# Designing an antibody against a RelE/ParE family toxin

The target is a bacterial type II toxin-antitoxin system RelE/ParE family toxin.

Target sequence: MKIDAGPGKRLQKKLVQIDAAERLEDLRAPPGNHLEKLSGDRAGQYSIRINDQWRICFQWRASDAFEVEITDYH

Starting Fv, with heavy (HC) and light (LC) chains each numbered sequentially: VH: EVQLQESGPGLVQPSQSLSITCTVSGFSLTSYVVHWVRQSPGKGLEWLGVIHYKGGTIYNAAFISRLSISKDNSKSQVFFKMNSLQTNDTAIYFCVRSKRILSGLDYWGQGTLVTVSA VL: DVLMTQTPLSLPVSLGDQASISCRSSQTVFLKKFGNFLEWYLQKPGQSPKLLIYKGSNRESGVPDRFSGSGSGTDFTLKISRVEAADLGVYYCFQIYHFPQTFGGGTKLEIK

Predicted starting complex, target first:
Amino acid sequence: MKIDAGPGKRLQKKLVQIDAAERLEDLRAPPGNHLEKLSGDRAGQYSIRINDQWRICFQWRASDAFEVEITDYH
Amino acid sequence: EVQLQESGPGLVQPSQSLSITCTVSGFSLTSYVVHWVRQSPGKGLEWLGVIHYKGGTIYNAAFISRLSISKDNSKSQVFFKMNSLQTNDTAIYFCVRSKRILSGLDYWGQGTLVTVSA
Amino acid sequence: DVLMTQTPLSLPVSLGDQASISCRSSQTVFLKKFGNFLEWYLQKPGQSPKLLIYKGSNRESGVPDRFSGSGSGTDFTLKISRVEAADLGVYYCFQIYHFPQTFGGGTKLEIK
């Protein structure tokens, strides 16, 4: 049986949270987001977790998210 | 120039497996994602799944039990395998590029016709 | 799965006419900060589909400005201001927000 590791409906829930956030700190809730500031070749980006395999990476300015993408953990 | 080209078997008997190789050029599989889409008279255009440039896959739930997508970045090839074909799987199968999973399908292969017939 | 309903199924026109094609989704494909997760494609006879419009209203590079997309949420329209022979074929809308991503059933633009 193949395990479905896709983002599923959690992706939409996380995008809705980003859409509703007024400040970056709003994305610390729920704690399952695991809001993280990224480094290296993604310096200046943040991520929130979708599941064990997928996360959303983005830039944050003022009240908006930019360069939003879905990427898998490496 | 960006190109995608599908190579498949043409004819498949019911219950057998389908394998299609998508060979790409003009871009790197480490920078772009590849989707699989099919087109049939009965169902029109159907999105089957995608492989991310980092290797993760997302499948259409209707196909996940019998579909596998993989790739070899160094050979610029994406592989499509679907098991247990039936006559209603007769379709033109496309490999398709996008920059990201939530981006437009900007370059399509020419498609390969797969006919499932006894 | 999100159902994408296109109307009309067939749209006969004369060259030079304006054409209008509708697409409705069974669930919203809009978020305020992201725009609409809705695309339009043209498939000419014997060819693969080609991307025309992304995010509901943005033209892909090389697409003439007589193509315009509009609408939001669940209701979308593609307009072609002066139909040319090169515009004939089947138009599809496509939503990319919900998984599986899903196409509309198509609208065939053809000569009267």
């Amino acid at each position: 049986m193949k395990i479905d590791a896709g983002p599923g409906k959690r992706l939409q829930k996380k995008l809705v949270q980003i859409d509703a956030a007024e400040r970056l700190e709003d994305l610390r809730a729920p704690p399952g987001n695991h809001l993280e500031k990224l480094s290296g070749d993604r310096a200046g980006q943040y991520s929130i977790r979708i599941n064990d395999q997928w996360r959303i990476c983005f830039q944050w300015r003022a009240s908006d998210a930019f360069e939003v993408e879905i990427t898998d953990y490496h | 120039e960006v190109q995608l080209q599908e190579s498949g078997p043409g004819l498949v008997q019911p219950s057998q497996s389908l394998s299609i190789t998508c060979t790409v050029s003009g871009f790197s599989l480490t920078s772009y994602v590849v989707h699989w889409v099919r087109q049939s008279p009965g169902k029109g255009l159907e999105w089957l799944g995608v492989i991310h440039y980092k290797g993760g896959t997302i499948y259409n739930a209707a196909f996940i039990s019998r579909l596998s997508i993989s790739k070899d970045n160094s050979k610029s090839q994406v592989f499509f395998k679907m098991n247990s074909l039936q006559t209603n799987d007769t379709a033109i199968y496309f490999c398709v590029r996008s920059k990201r999973i939530l981006s437009g399908l900007d370059y399509w292969g020419q498609g390969t016709l797969v006919t499932v017939s006894a | 799965d999100v159902l994408m309903t296109q109307t009309p199924l067939s749209l006969p026109v004369s060259l030079g006419d304006q054409a209008s094609i509708s697409c409705r989704s069974s669930q919203t494909v809009f978020l305020k900060k992201f725009g609409n997760f809705l695309e339009w494609y043209l498939q000419k006879p014997g060819q693969s589909p080609k991307l025309l419009i992304y995010k509901g209203s943005n033209r892909e590079s090389g697409v003439p400005d007589r193509f315009s997309g509009s609408g939001s949420g669940t209701d979308f329209t593609l307009k072609i201001s002066r139909v040319e022979a090169a515009d004939l074929g089947v138009y599809y809308c496509f939503q990319i927000y919900h998984f599986p991503q899903t196409f509309g059933g198509g609208t065939k633009l053809e000569i009267k």

Every structure and binding outcome here is predicted by computation, not measured.

## Mutant 1: HC Gly55 to Leu, LC Lys33 to His

The calculation strongly disfavors this pair, and the starting design remains the incumbent. LC Lys33, in CDR-L1, normally hydrogen-bonds to the backbone of Ile18, Ala21 and Ser63 (residues without HC or LC are the target's). HC Gly55, in CDR-H2, only grazes Asp72. The mutant has no reliable pose, but the shorter histidine plausibly cannot reproduce lysine's bonds.

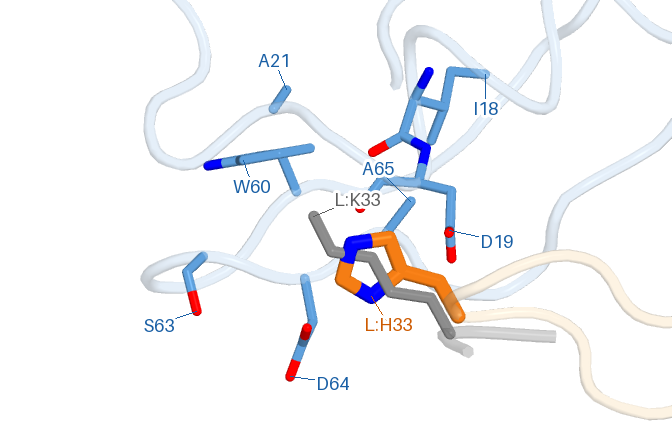
LC Lys33 to His, overlaid on the earlier pose near Ile18, Ala21 and Ser63, with the old side chain gray, the new orange and target residues blue. These views use one predicted model apiece and draw its polar contacts as dashes; the text goes by what most predictions agree on, which may be fewer bonds.

## Mutant 2: HC Tyr59 to Phe, LC Leu31 to Asn

Predicted affinity falls sharply. In the incumbent, HC Tyr59 rests against Lys2, and LC Leu31 against helical Leu15, Val16 and Asp19. Polar asparagine may suit that largely greasy surface poorly, though without a trustworthy pose the cause stays uncertain.

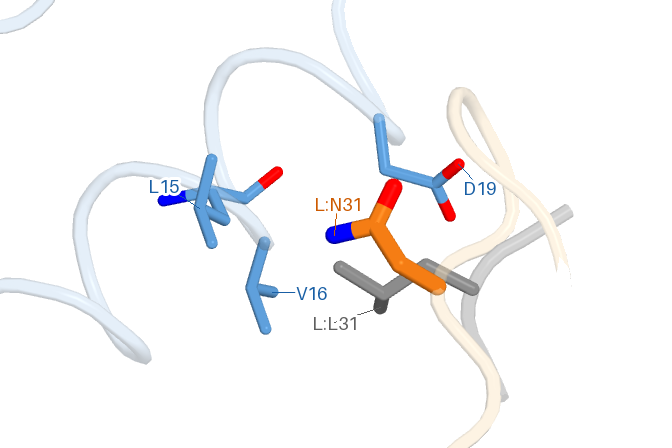
LC Leu31 to Asn, overlaid on the earlier pose beside Leu15, Val16 and Asp19.

## Mutant 3: HC Gly55 to Leu, HC Arg100 to Asp

This mutant is favored by the calculation and becomes the incumbent. HC Leu55 packs against Gln53, Trp54, Thr71 and Asp72, where glycine offered almost nothing. In CDR-H3, HC Arg100's salt bridges to Glu67 and Glu69 give way to aspartate touching Ile70 and hydrogen-bonding to its backbone. The new contacts apparently outweigh the exposed salt bridges, although neither swap can take sole credit.

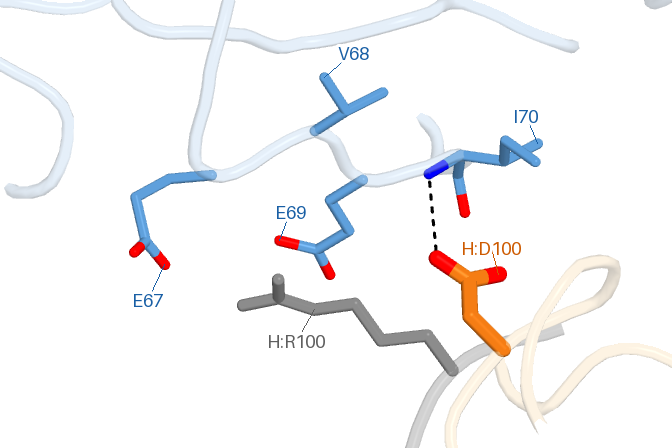
HC Arg100 to Asp beside Glu67, Glu69 and Ile70.

## Mutant 4: LC Lys33 to His, LC Tyr97 to Leu

Predicted affinity decreases greatly. LC His33 bonds to Asp19 and Asp64 but loses lysine's bonds to Ile18, Ala21 and Ser63. In CDR-L3, LC Leu97 keeps tyrosine's contact with Gln12 but not Leu15. With histidine at LC 33 twice in disfavored mutants, suspicion falls on the missing lysine.

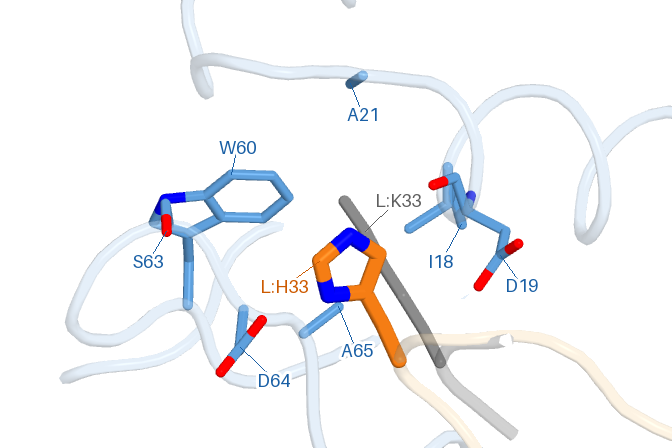
LC Lys33 to His among Ile18, Asp19, Ala21, Ser63 and Asp64.

## Mutant 5: HC His52 to Tyr, HC Tyr53 to Ile, HC Ile58 to Tyr

The calculation disfavors these CDR-H2 swaps. HC Tyr52 keeps histidine's contacts and adds packing on Ile70 and Asp72. However, HC Ile53 drops the hydrogen bond to Glu69, and both HC Tyr58 and the unchanged HC Leu55 lose Trp54. Larger rings may disturb the loop's fit around that tryptophan.

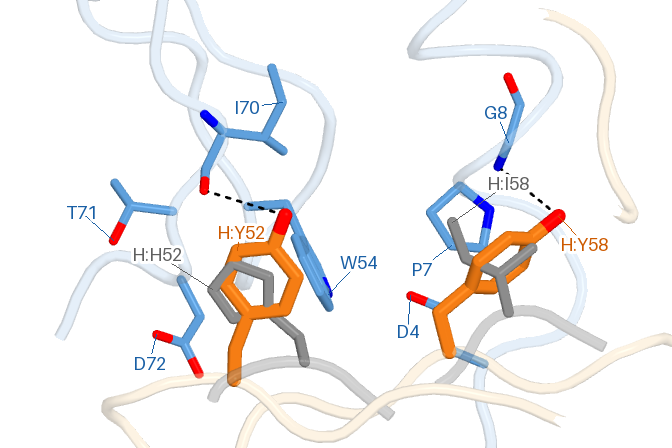
HC Ile58 to Tyr and HC His52 to Tyr near Pro7, Gly8, Trp54 and Thr71.

## Mutant 6: HC Ile58 to Met, LC Phe34 to Lys

A large decrease in predicted affinity follows, with no dependable pose. HC Ile58 had covered Pro7, Gly8 and Trp54, while LC Phe34 lay against Leu15, Ile18, Asp19 and Val68. Placing a charge in that mostly hydrophobic patch is probably costly, and flexible methionine may contribute too.

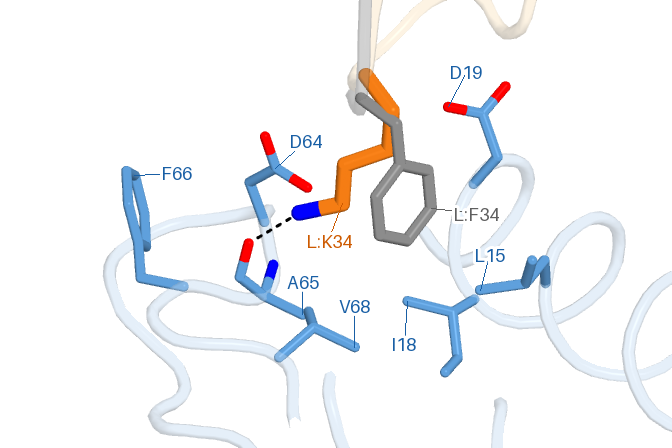
LC Phe34 to Lys beside Leu15, Ile18, Asp19 and Val68.

## Mutant 7: LC Lys33 to Asn, LC Tyr97 to Arg

This combination is heavily disfavored by the calculation, and its placement is uncertain. Asparagine probably lacks the reach and charge with which LC Lys33 engages backbone carbonyls. Arginine also brings a charge to where LC Tyr97 meets Gln12 and Leu15.

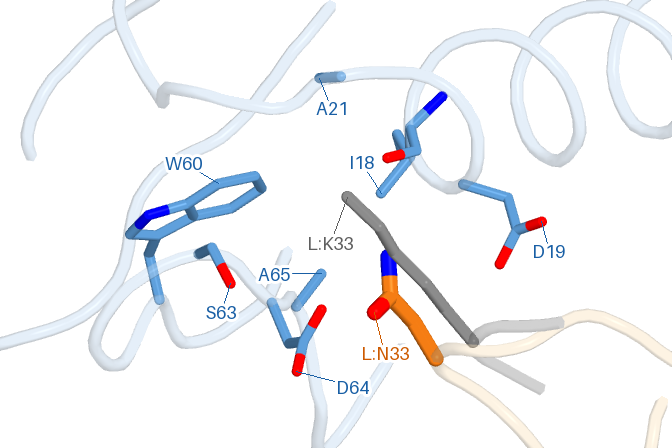
LC Lys33 to Asn near Ile18, Asp19, Ala21 and Ser63.

## Mutant 8: HC Leu55 to Val, LC Lys33 to Trp, LC His98 to Thr

Predicted affinity decreases, so mutant 3 still stands. The smaller HC Val55 retains Trp54 and Thr71 but loses Gln53 and Asp72. LC Trp33 packs against Asp19 and Arg61 without making lysine's side-chain bonds, and LC Thr98 gives up histidine's hydrogen bond to Gln12. Any of these losses could matter.

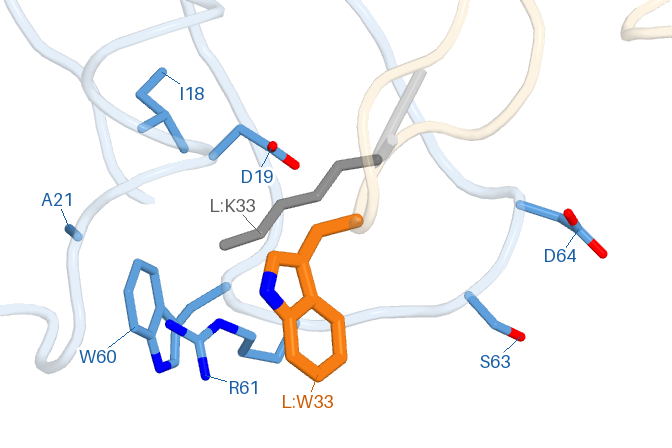
LC Lys33 to Trp near Ile18, Asp19, Arg61 and Ser63.

## Mutant 9: HC His52 to Gly, HC Lys99 to Asn, LC Tyr97 to Leu

Predicted affinity increases, giving a new incumbent. Glycine surrenders HC His52's packing on Trp54 and Thr71 and its bond to Ile70. Yet HC Tyr53 now meets Thr71, and the backbones of HC Tyr53 and HC Lys54 bond to Asp72, so removing a side chain may let the loop resettle. Neither residue at HC 99 makes a lasting contact. LC Leu97 again touches only Gln12, and its tolerance here further implicates LC His33 in mutant 4.

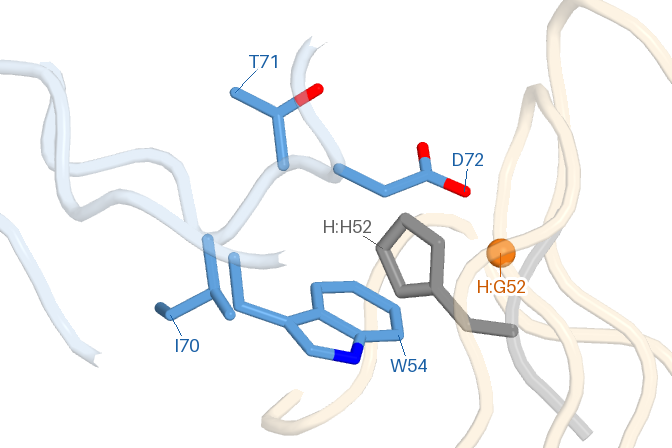
HC His52 to Gly beside Trp54, Ile70, Thr71 and Asp72.

## Mutant 10: HC Lys54 to Ser, HC Thr57 to Leu

The calculation favors this pair, and both swaps are carried forward. HC Ser54 keeps the backbone bond to Asp72 and packs against Tyr73, whereas lysine lay against Asp72 and His74. HC Leu57 preserves threonine's backbone bond to Trp54 and adds one to Gln53. HC Thr30 and HC Tyr53 also gain contact with Tyr73. The benefit seems to come from how the whole loop sits.

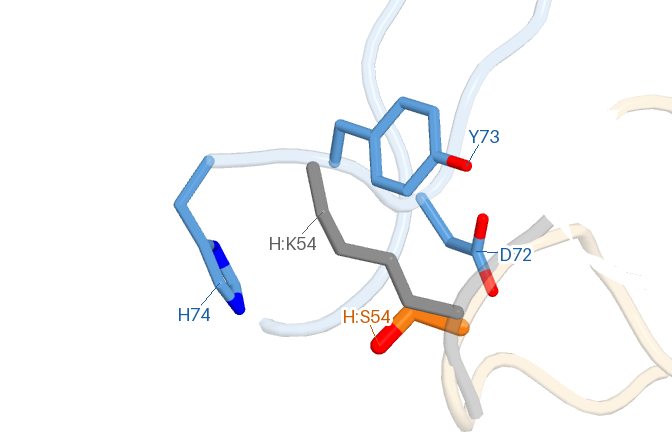
HC Lys54 to Ser beside Asp72, Tyr73 and His74.

## Mutant 11: HC Tyr53 to Asp, HC Ser54 to Asp

Predicted affinity drops steeply. HC Asp53 loses tyrosine's hold on Thr71, Asp72 and Tyr73, and HC Asp54 merely brushes Gln53. HC Leu55 and HC Gly56 lose their bonds to Asp72 as well. Repulsion between the new carboxylates and Asp72, together with the missing ring, is a likely explanation.

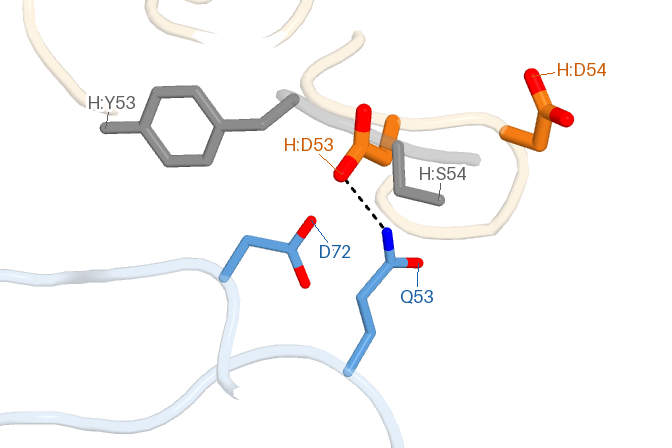
HC Tyr53 to Asp and HC Ser54 to Asp near Gln53 and Asp72, with the old binder overlaid on the new pose.

## Mutant 12: HC Leu102 to Ile, LC Phe37 to Ile

These swaps are disfavored by the calculation. HC Leu102 spans Leu11, Leu15 and Ile70, but isoleucine reaches only Ile70. LC Ile37 loses phenylalanine's faint contact with Leu15. Shape appears to matter alongside hydrophobicity, since isoleucine branches closer to the backbone than leucine does.

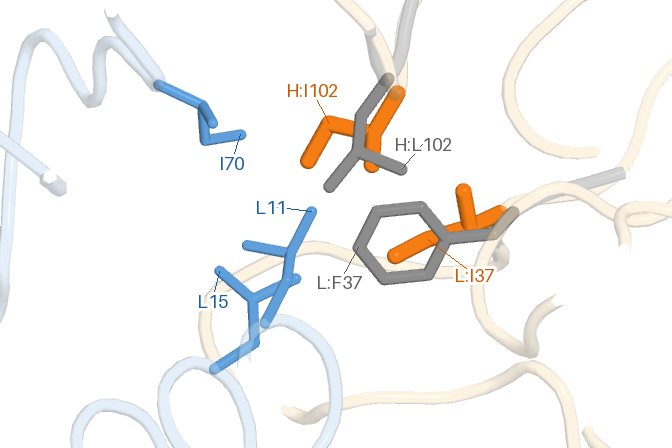
HC Leu102 to Ile and LC Phe37 to Ile near Leu11, Leu15 and Ile70.

## Mutant 13: HC Asp100 to Ser, HC Leu102 to Phe

The calculation strongly disfavors this mutant. HC Phe102 retains all of leucine's partners, and HC Ser100 loses only aspartate's by now marginal contacts with Val68 and Ile70. These local changes do not explain the result. Farther away, HC Thr30, HC Tyr53 and HC Ser54 release Tyr73, suggesting that the binder shifts.

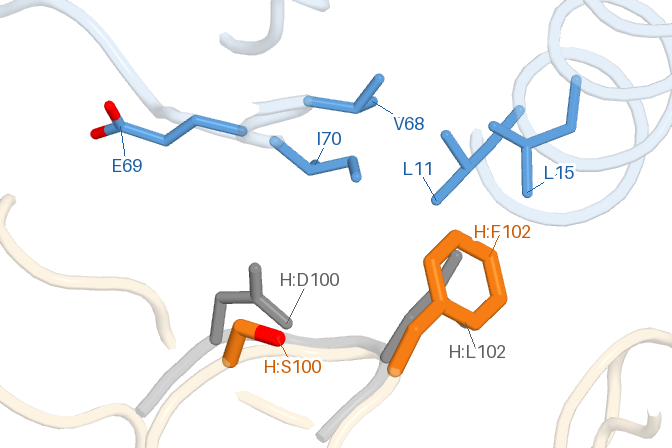
HC Leu102 to Phe and HC Asp100 to Ser near Leu11, Leu15, Val68 and Ile70.

## Mutant 14: HC Thr30 to Asn, HC Gly52 to Ser, HC Tyr59 to Phe

Predicted affinity is much lower. In CDR-H1, HC Asn30 loses threonine's backbone bond to Tyr73. HC Ser52 presses on Trp54, which glycine only skimmed, while HC Tyr53 and HC Ser54 lose their packing on Tyr73. HC Phe59, like tyrosine, scarcely meets Ala5. Even a small side chain at HC 52 may displace the loop.

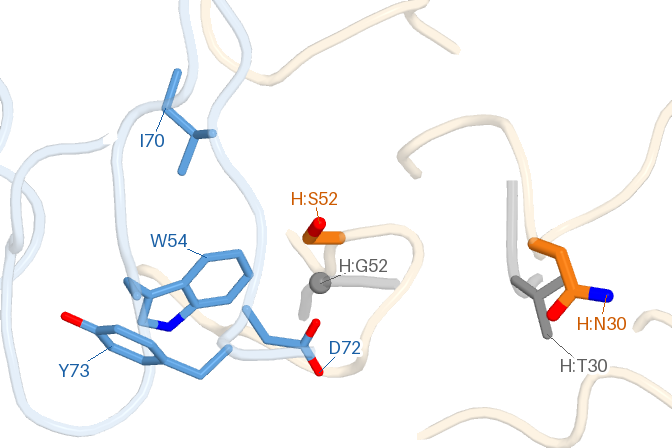
HC Gly52 to Ser and HC Thr30 to Asn near Trp54, Asp72 and Tyr73.

## Mutant 15: HC Gly52 to Asp, HC Leu55 to Tyr, HC Leu57 to Tyr

Here predicted affinity decreases by a wide margin. HC Asp52 packs against Trp54, but the tyrosines lose the backbone bonds that HC Leu55 made to Gln53 and Asp72 and HC Leu57 made to Gln53 and Trp54. The added bulk probably unseats CDR-H2.

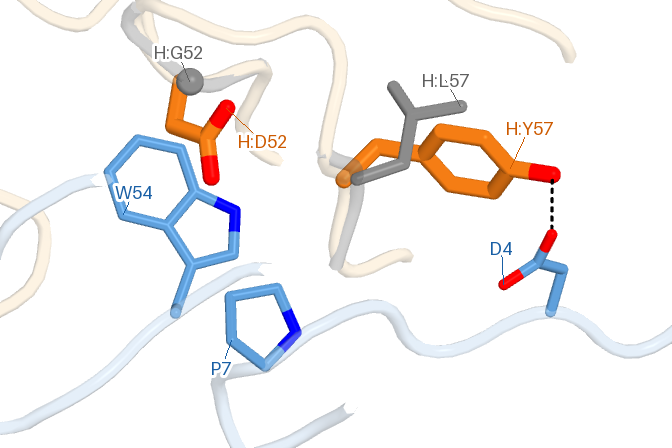
HC Leu57 to Tyr and HC Gly52 to Asp near Pro7 and Trp54, with the old binder overlaid on the new pose.

## What this target wants from a binder

The best design is mutant 10, with a confidently modelled interface and much higher predicted affinity than the start. It carries HC Gly52, Ser54, Leu55, Leu57, Asn99 and Asp100, plus LC Leu97.

Final sequence: VH: EVQLQESGPGLVQPSQSLSITCTVSGFSLTSYVVHWVRQSPGKGLEWLGVIGYSLGLIYNAAFISRLSISKDNSKSQVFFKMNSLQTNDTAIYFCVRSNDILSGLDYWGQGTLVTVSA VL: DVLMTQTPLSLPVSLGDQASISCRSSQTVFLKKFGNFLEWYLQKPGQSPKLLIYKGSNRESGVPDRFSGSGSGTDFTLKISRVEAADLGVYYCFQILHFPQTFGGGTKLEIK

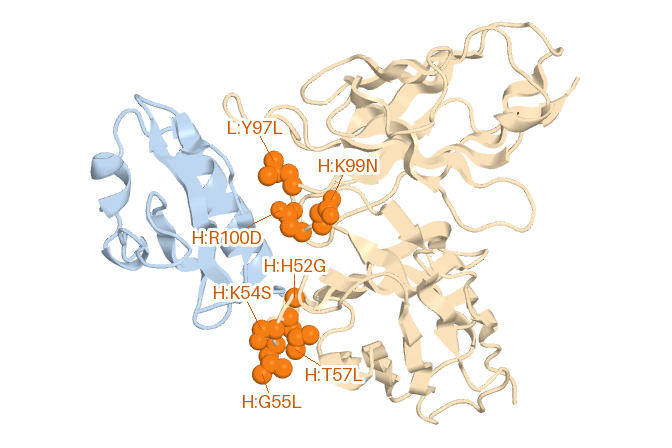
The final complex, with the target pale blue, the binder pale orange and side chains that differ from the start as orange spheres.

Because swaps always came in groups, single-position preferences are inferences. The predictions favor a CDR-H2 whose backbone bonds to Gln53, Trp54 and Asp72. That goes with glycine at HC 52, tyrosine at HC 53 against Thr71 and Tyr73, small serine at HC 54, and leucines at HC 55 and HC 57.

They also favor well-fitted hydrophobic side chains: HC Ile58 and HC Ile101 on Trp54, HC Leu102 between Leu11, Leu15 and Ile70, and LC Leu31 and LC Phe34 on the helix around Leu15. LC 33 appears to need lysine's long, charged arm for the backbone of Ile18, Ala21 and Ser63.

The calculation argues against replacing that lysine, placing acids at HC 53 and HC 54, crowding CDR-H2 with extra aromatic rings, or putting polar side chains on the helix's greasy face.